The target was an ASCH/PUA domain-containing protein from Bacilli, with the sequence: MNQRVQFVTLLPIKERYTVTHDLKILPKYFDAVCDGWKPFEVRKNDRNYQVGDLLNLNEWTPDRGYMGGSVTRKVSYVLSNPDYVKEGFVILGLCHPEA

The binder was a nanobody, which started as: AVQLQASGGGFVQPGGSLRLSCAASGFDFRKSSMGWFRQAPGKEREFVSAIMPNTDVRYYADSVKGRFTISRDNSKNTVYLQMNSLRAEDTATYYCARGAGGNRRGVKDVKNFDVWGQGTQVTVSS

Predicted starting complex, target first:
Amino acid sequence: MNQRVQFVTLLPIKERYTVTHDLKILPKYFDAVCDGWKPFEVRKNDRNYQVGDLLNLNEWTPDRGYMGGSVTRKVSYVLSNPDYVKEGFVILGLCHPEA
Amino acid sequence: AVQLQASGGGFVQPGGSLRLSCAASGFDFRKSSMGWFRQAPGKEREFVSAIMPNTDVRYYADSVKGRFTISRDNSKNTVYLQMNSLRAEDTATYYCARGAGGNRRGVKDVKNFDVWGQGTQVTVSS
């Protein structure tokens, strides 16, 4: 009786594409991100942010809408520990996309 | 002498793409904001896009956002405008310009640009 070689069937692992998120940002925070003083974003955790994702931070106000400014950053870190971050929110560390 | 030379214009059908280039010389390109403006016959020159120095901060007119992308290559002293999904209303002479400095939001104002290239014609028609 021949022994059959058994192969473990591996489910395909779907590689996640780098996602680009378009987000609104108020002018004072936009300026701080652009100038390097605010290397993080606090966001509702509703977009499955991952390290390596890109953020297009689009300058916007409720009174004037989009103001035309945009800055791109890369997520370098995702902080969601509920001891330090309000439930349902995440803090995203930012770096330059070329770094 | 400070010079800006725009190129890459042409005739294209609606929905098509063009890439404009603006080669700069005679100044420290790395420290300058750069902009694209356009002017259709009978209209005033209008803001299209701008890019700040040393950062990835960009500005777009509402009419082009999502379709046009500004970029820069500091090693070639060149700013680019990638124009996708072109429409008849994009037909104009496109001018590149160097910002005179100041507030980053001032880059939408033609008065805040102190050096201008010769235009390159973009025509979008069937």

The site on the target combined strand residues, including Gly69 through Arg73, with a helical patch bearing Phe30, Asp31, Cys34 and Asp35. Loops contributed Met67, Gly68, His96 and Pro97. Numbering is sequential along each chain, without an antibody scheme, and all mutations were in the nanobody. Both the structures and the changes in binding were computed, and neither has been checked by experiment.

The first candidate carried Gly101Thr/Lys108Arg in CDR3. The starting nanobody had no reliable pose, so the old residues had no assignable contacts. The pair was predicted to strengthen binding and became the baseline, the design to which further mutations were added. Arg108 hydrogen-bonded to the backbone of target Met67, whereas Thr101 made no lasting contact. The arginine may have anchored the loop, although its effect was not isolated.

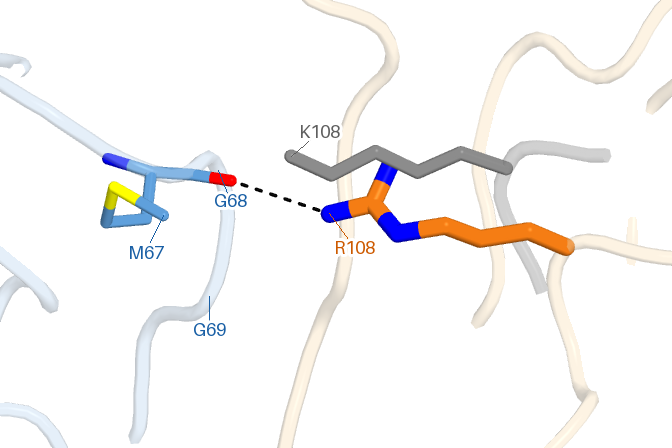
Lys108Arg is shown beside target Met67, Gly68 and Gly69, with the old side chain gray, the new one orange and the target blue. Here and below, any dashes link polar atoms that lie close in one sampled model; only those that persist from model to model count as bonds in the text.

Asn54Val/Tyr59His altered CDR2, where Asn54 grazed target His96 and Tyr59 lay against target Phe30 and Gly69. Predicted binding weakened sharply, and the nanobody could no longer be placed with confidence. The smaller, more polar histidine ring may have covered that surface poorly, but either mutation could have been responsible.

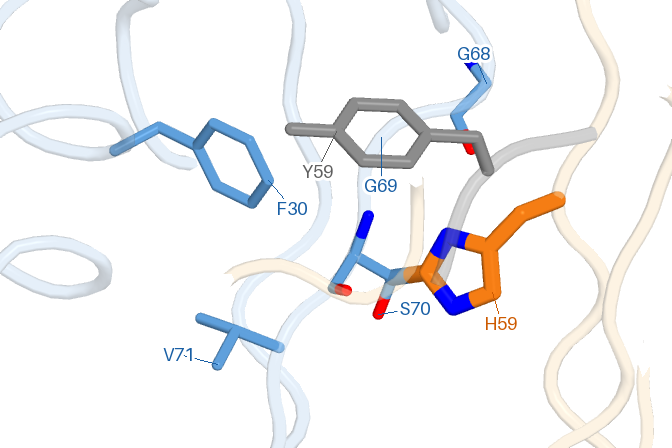
Tyr59His is shown with target Phe30 and Gly68 through Val71.

Arg58Tyr replaced a residue that paired its backbone with target Ser70 and made further hydrogen bonds to Ser70 and Thr72. It was predicted to weaken binding and left the pose uncertain. A rigid ring probably could not reproduce arginine's flexible reach along the strand.

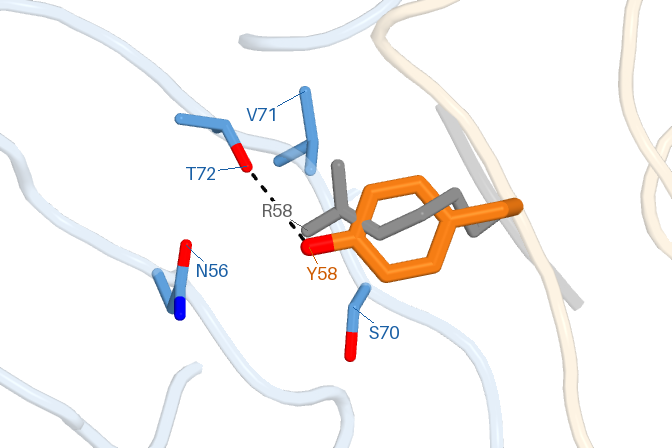
Arg58Tyr is shown near target Ser70, Val71 and Thr72.

Arg58Leu/Tyr59Leu changed both that arginine and the tyrosine resting on target Phe30 and Gly69. Modeled binding weakened, with no dependable pose. Leucine offers neither side-chain hydrogen bonds nor a flat aromatic face, and either loss could have mattered.

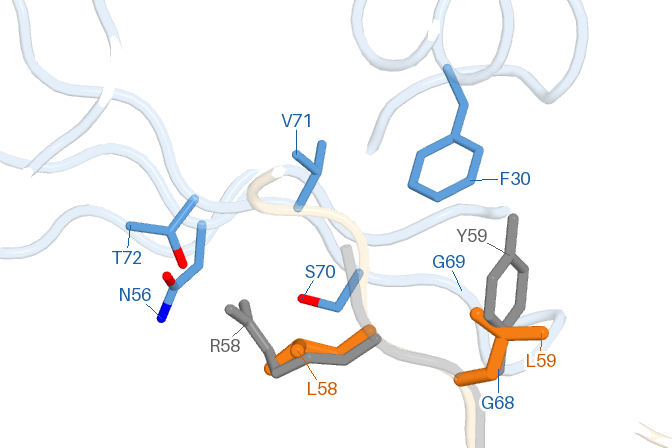
Arg58Leu/Tyr59Leu is overlaid on the baseline pose near target Phe30 and Gly68 through Thr72.

Arg58Leu/Arg104Tyr paired the same leucine with a CDR3 mutation. Arg104 had rested against target Asp31 and Cys34 and formed salt bridges with Asp31 and Asp35. The candidate was predicted to weaken binding greatly and had no clear placement. A neutral tyrosine presumably left the acidic helix without a complementary charge.

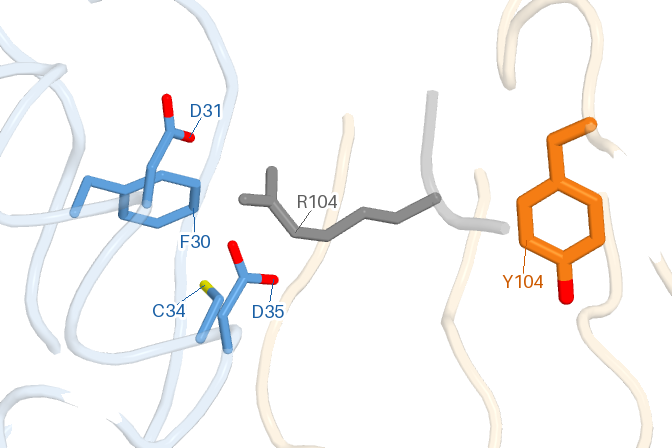
Arg104Tyr is overlaid on the baseline pose beside target Asp31, Cys34 and Asp35.

Tyr59Phe/Arg108Ile removed the hydroxyl from the ring contacting target Phe30 and Gly69, along with the side chain bonded to target Met67. Predicted binding weakened, and the pose was unresolved. Keeping an aromatic ring was not enough in this combination, though the cost could have come from either position.

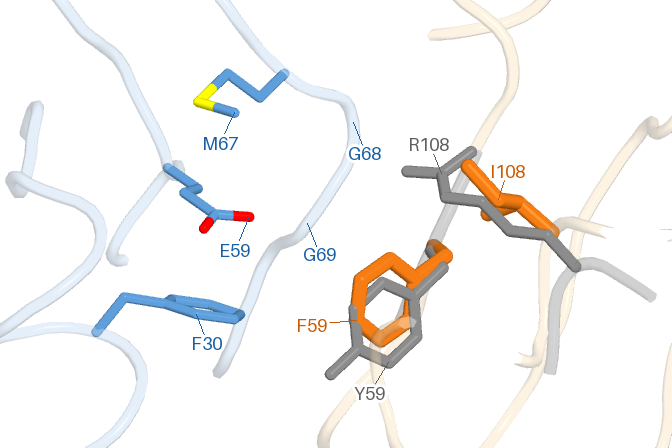
Tyr59Phe/Arg108Ile is shown with target Phe30 and Met67 through Gly69.

Asn54Tyr enlarged a residue that only brushed target His96. On its own it was predicted to weaken binding severely, leaving no trustworthy pose. So light a contact did not explain the loss; asparagine may instead have supported the shape of CDR2.

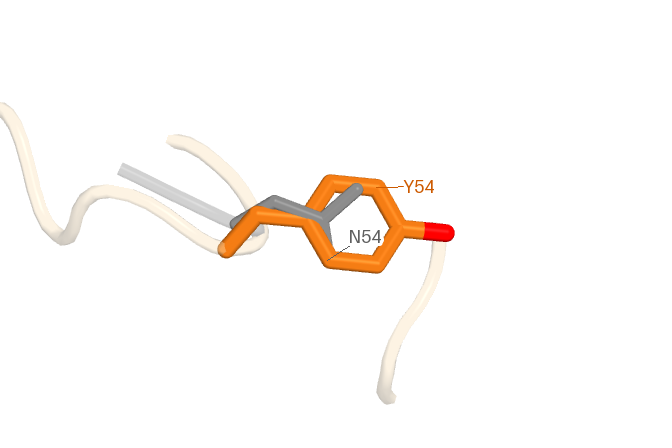
Asn54Tyr is overlaid on the baseline pose, with no target residue close enough to draw.

Val57Ile/Tyr59His lengthened the valine nestled against target Cys34 and Val71 and again replaced the tyrosine on target Phe30 and Gly69. Computed binding weakened markedly, without a settled pose. Both histidine-bearing candidates had now fared badly, which cast suspicion on His59 without clearing the bulkier isoleucine.

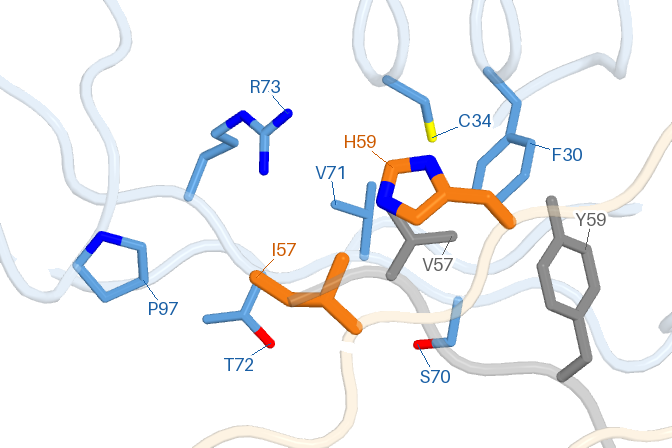
Val57Ile/Tyr59His is shown near target Phe30, Cys34 and Val71.

Arg58Met/Arg104Tyr exchanged the arginines facing the target's Ser70 and Thr72 and its helical aspartates. It was predicted to weaken binding substantially, and no reliable complex emerged. Methionine retains much of arginine's flexibility but not its hydrogen-bond donors, and the missing charge at position 104 again offered a plausible cause.

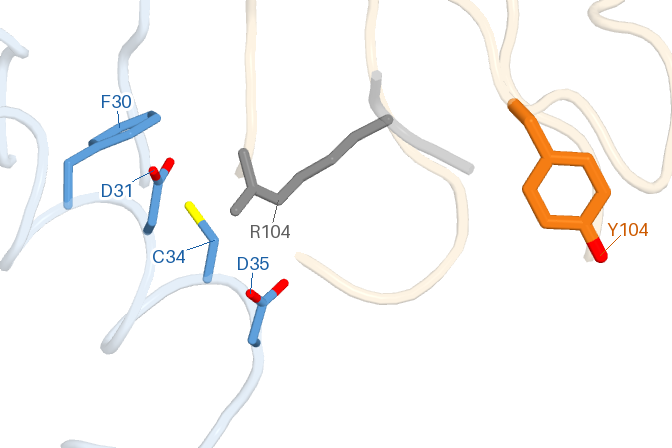
Arg104Tyr is superimposed on the baseline pose by target Phe30, Asp31, Cys34 and Asp35.

Thr55Ser removed a methyl group from a residue that leaned on target His96 and hydrogen-bonded through its backbone to target Arg73. The mutation was predicted to strengthen binding and joined the baseline. Ser55 kept no steady target contact, while Arg104 gained a hydrogen bond to the backbone of target Asp31. Local contacts did not account for the gain, but an unbranched side chain may have let the loop settle more comfortably.

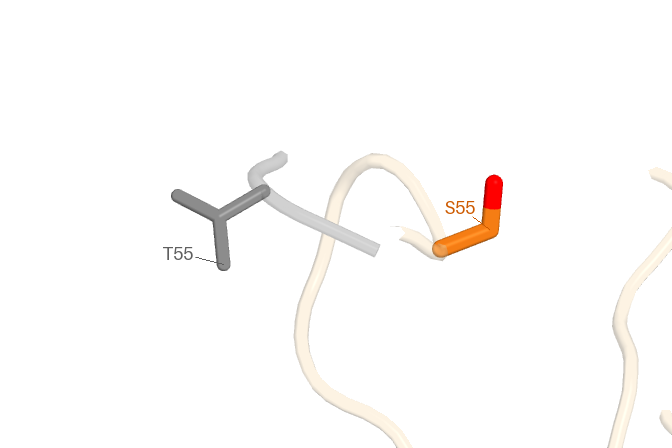
Thr55Ser is shown with the earlier binder superimposed and no target residue within drawing range.

Arg104Tyr/Arg108Tyr put aromatic rings in place of the arginines that engaged the target's acidic helix and Met67 backbone. Predicted binding weakened greatly, and the placement became doubtful. Every candidate containing Tyr104 had suffered a large loss, consistent with a need for the salt bridges, although each carried a second mutation.

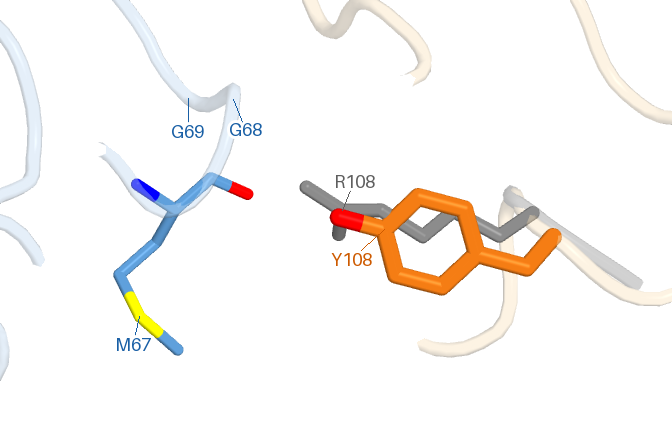
Arg108Tyr is overlaid on the baseline pose beside target Met67, Gly68 and Gly69.

Val57Glu/Tyr59Lys introduced charges where the old side chains touched target Cys34, Val71, Phe30 and Gly69. The pair was predicted to weaken binding sharply and gave no convincing pose. This largely nonpolar surface probably could not repay the cost of stripping water from charged groups.

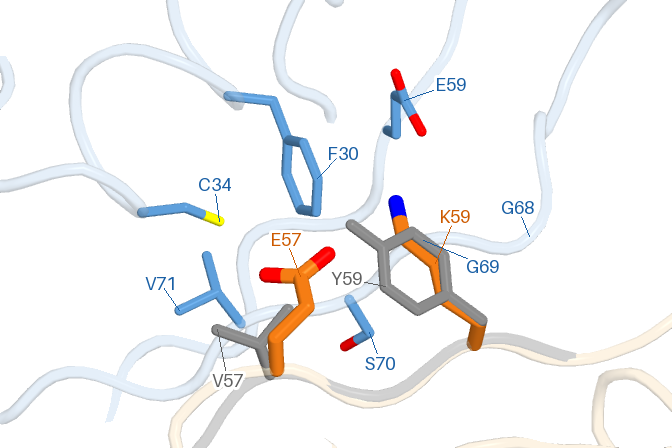
Val57Glu/Tyr59Lys is overlaid on the baseline pose near target Phe30, Cys34, Gly69 and Val71.

Asp56Ser/Arg104Ile altered both loops. Asp56 had paired its backbone with target Thr72, formed a salt bridge with target Arg73 and hydrogen-bonded to target His96, while Arg104 held the helical aspartates. Modeled binding weakened severely, with no secure pose. Isoleucine could not have maintained the salt bridges to the helix, but this candidate alone did not separate the two mutations.

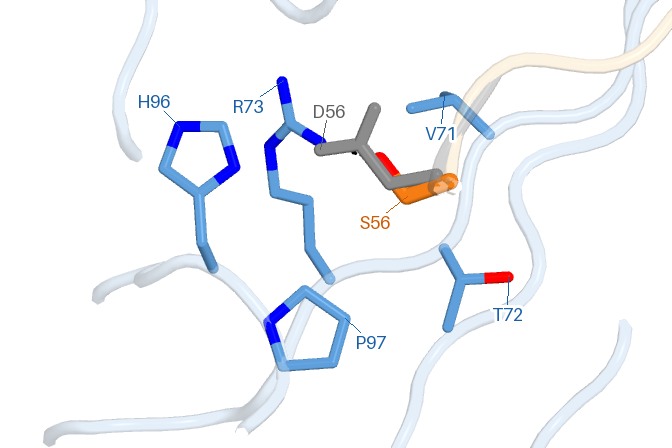
Asp56Ser is shown with target Thr72, Arg73, His96 and Pro97.

Asp56Ser/Arg108Met combined the same serine with replacement of the arginine bonded to target Met67. It was predicted to strengthen binding greatly, and both mutations entered the baseline. Ser56 preserved the backbone pairing with target Thr72, hydrogen-bonded to target Arg73 and met target Pro97, whereas Met108 only skimmed target Met67 and Gly68.

Contacts also shifted elsewhere. The nanobody's Tyr59 traded target Phe30 for Gly68, its Arg105 gained a salt bridge to target Glu59, and its Lys65 left target Tyr66 and hydrogen-bonded to target Asn58. Its Arg58 lost a hydrogen bond to target Ser70 but kept the backbone pairing. The benefit may have arisen from this broader adjustment and could not be assigned to one mutation. In hindsight, Arg104Ile was the likelier liability in the preceding candidate.

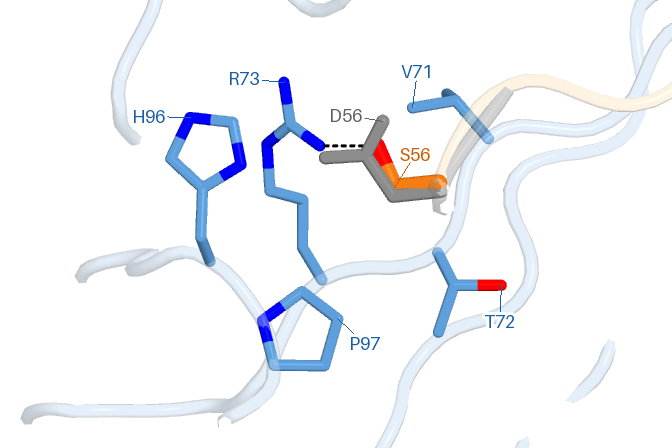
Asp56Ser is shown beside target Val71 through Arg73, His96 and Pro97.

Tyr59Ser/Arg104Phe changed the ring now covering target Gly68 and Gly69 and the arginine bridging target Asp31 and Asp35. Predicted binding weakened markedly, and the nanobody had no well-defined position. Serine was probably too small to cover the glycines, and phenylalanine supplied bulk without charge.

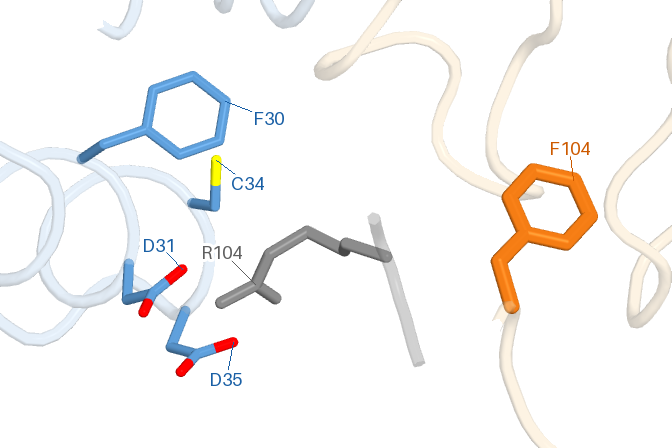
Arg104Phe is overlaid on the baseline pose near target Asp31, Cys34 and Asp35.

Ala100Glu added an acid at a CDR3 position with no persistent target contact. It was predicted to weaken binding. Glu100 made no steady contact either, so the cause was unclear; it may have disturbed the loop or offset its positive charge.

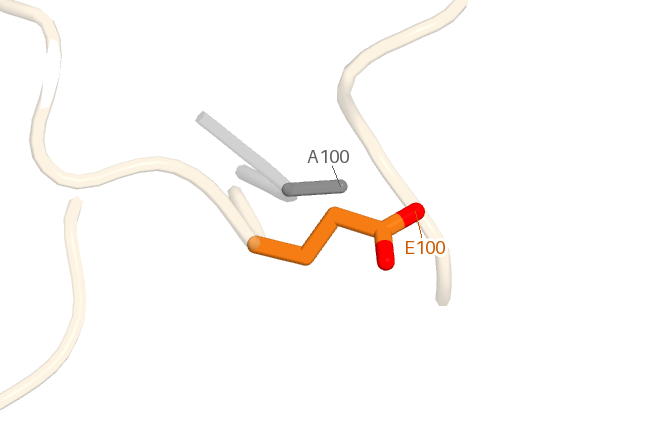
Ala100Glu is shown with no target residue near enough to draw.

Tyr59Val placed a short, branched side chain where the ring lay over target Gly68 and Gly69. This single mutation was predicted to weaken binding greatly. The nanobody adopted a different pose, with Val59 against target Tyr66. Glycines leave their backbone exposed to a flat ring, and that fit apparently helped orient the binder.

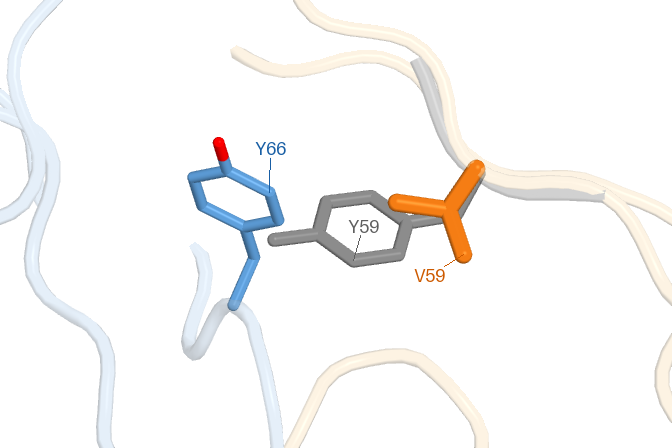
Tyr59Val is shown near target Tyr66, with the earlier binder superimposed.

The best design carried Thr55Ser/Asp56Ser/Gly101Thr/Lys108Met relative to the start. It had a confidently modeled interface and was predicted to bind far more strongly than the original nanobody. Its sequence was: AVQLQASGGGFVQPGGSLRLSCAASGFDFRKSSMGWFRQAPGKEREFVSAIMPNSSVRYYADSVKGRFTISRDNSKNTVYLQMNSLRAEDTATYYCARGATGNRRGVMDVKNFDVWGQGTQVTVSS

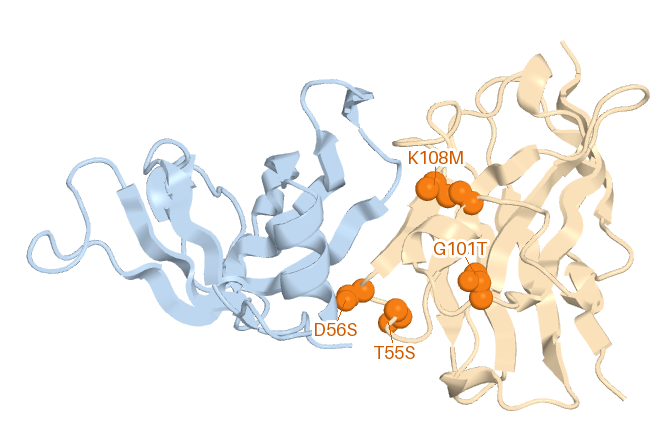
The final complex is shown with the target pale blue, the binder pale orange and the side chains that differ from the start as orange spheres.

The predictions favored a binder that ran alongside the target's strand and adjoining loop, with Ser56, Arg58 and framework Tyr60 making backbone hydrogen bonds to target Thr72, Ser70 and Gly68, respectively. Along this stretch they preferred a small polar residue at 56, at least together with Met108, a compact hydrophobic valine at 57, arginine at 58 and tyrosine at 59. They also favored positive charge in CDR3, with Arg104 meeting target Asp31 and Asp35 and Arg105 meeting target Asp31 and Glu59, while framework Lys65 added a hydrogen bond to target Asn58.

Single mutations argued against tyrosine at 54 or 58, valine at 59 and glutamate at 100. Paired mutations suggested, less directly, that predicted binding was best served by keeping charge away from positions 57 and 59 and by avoiding aromatic or aliphatic replacements for Arg104.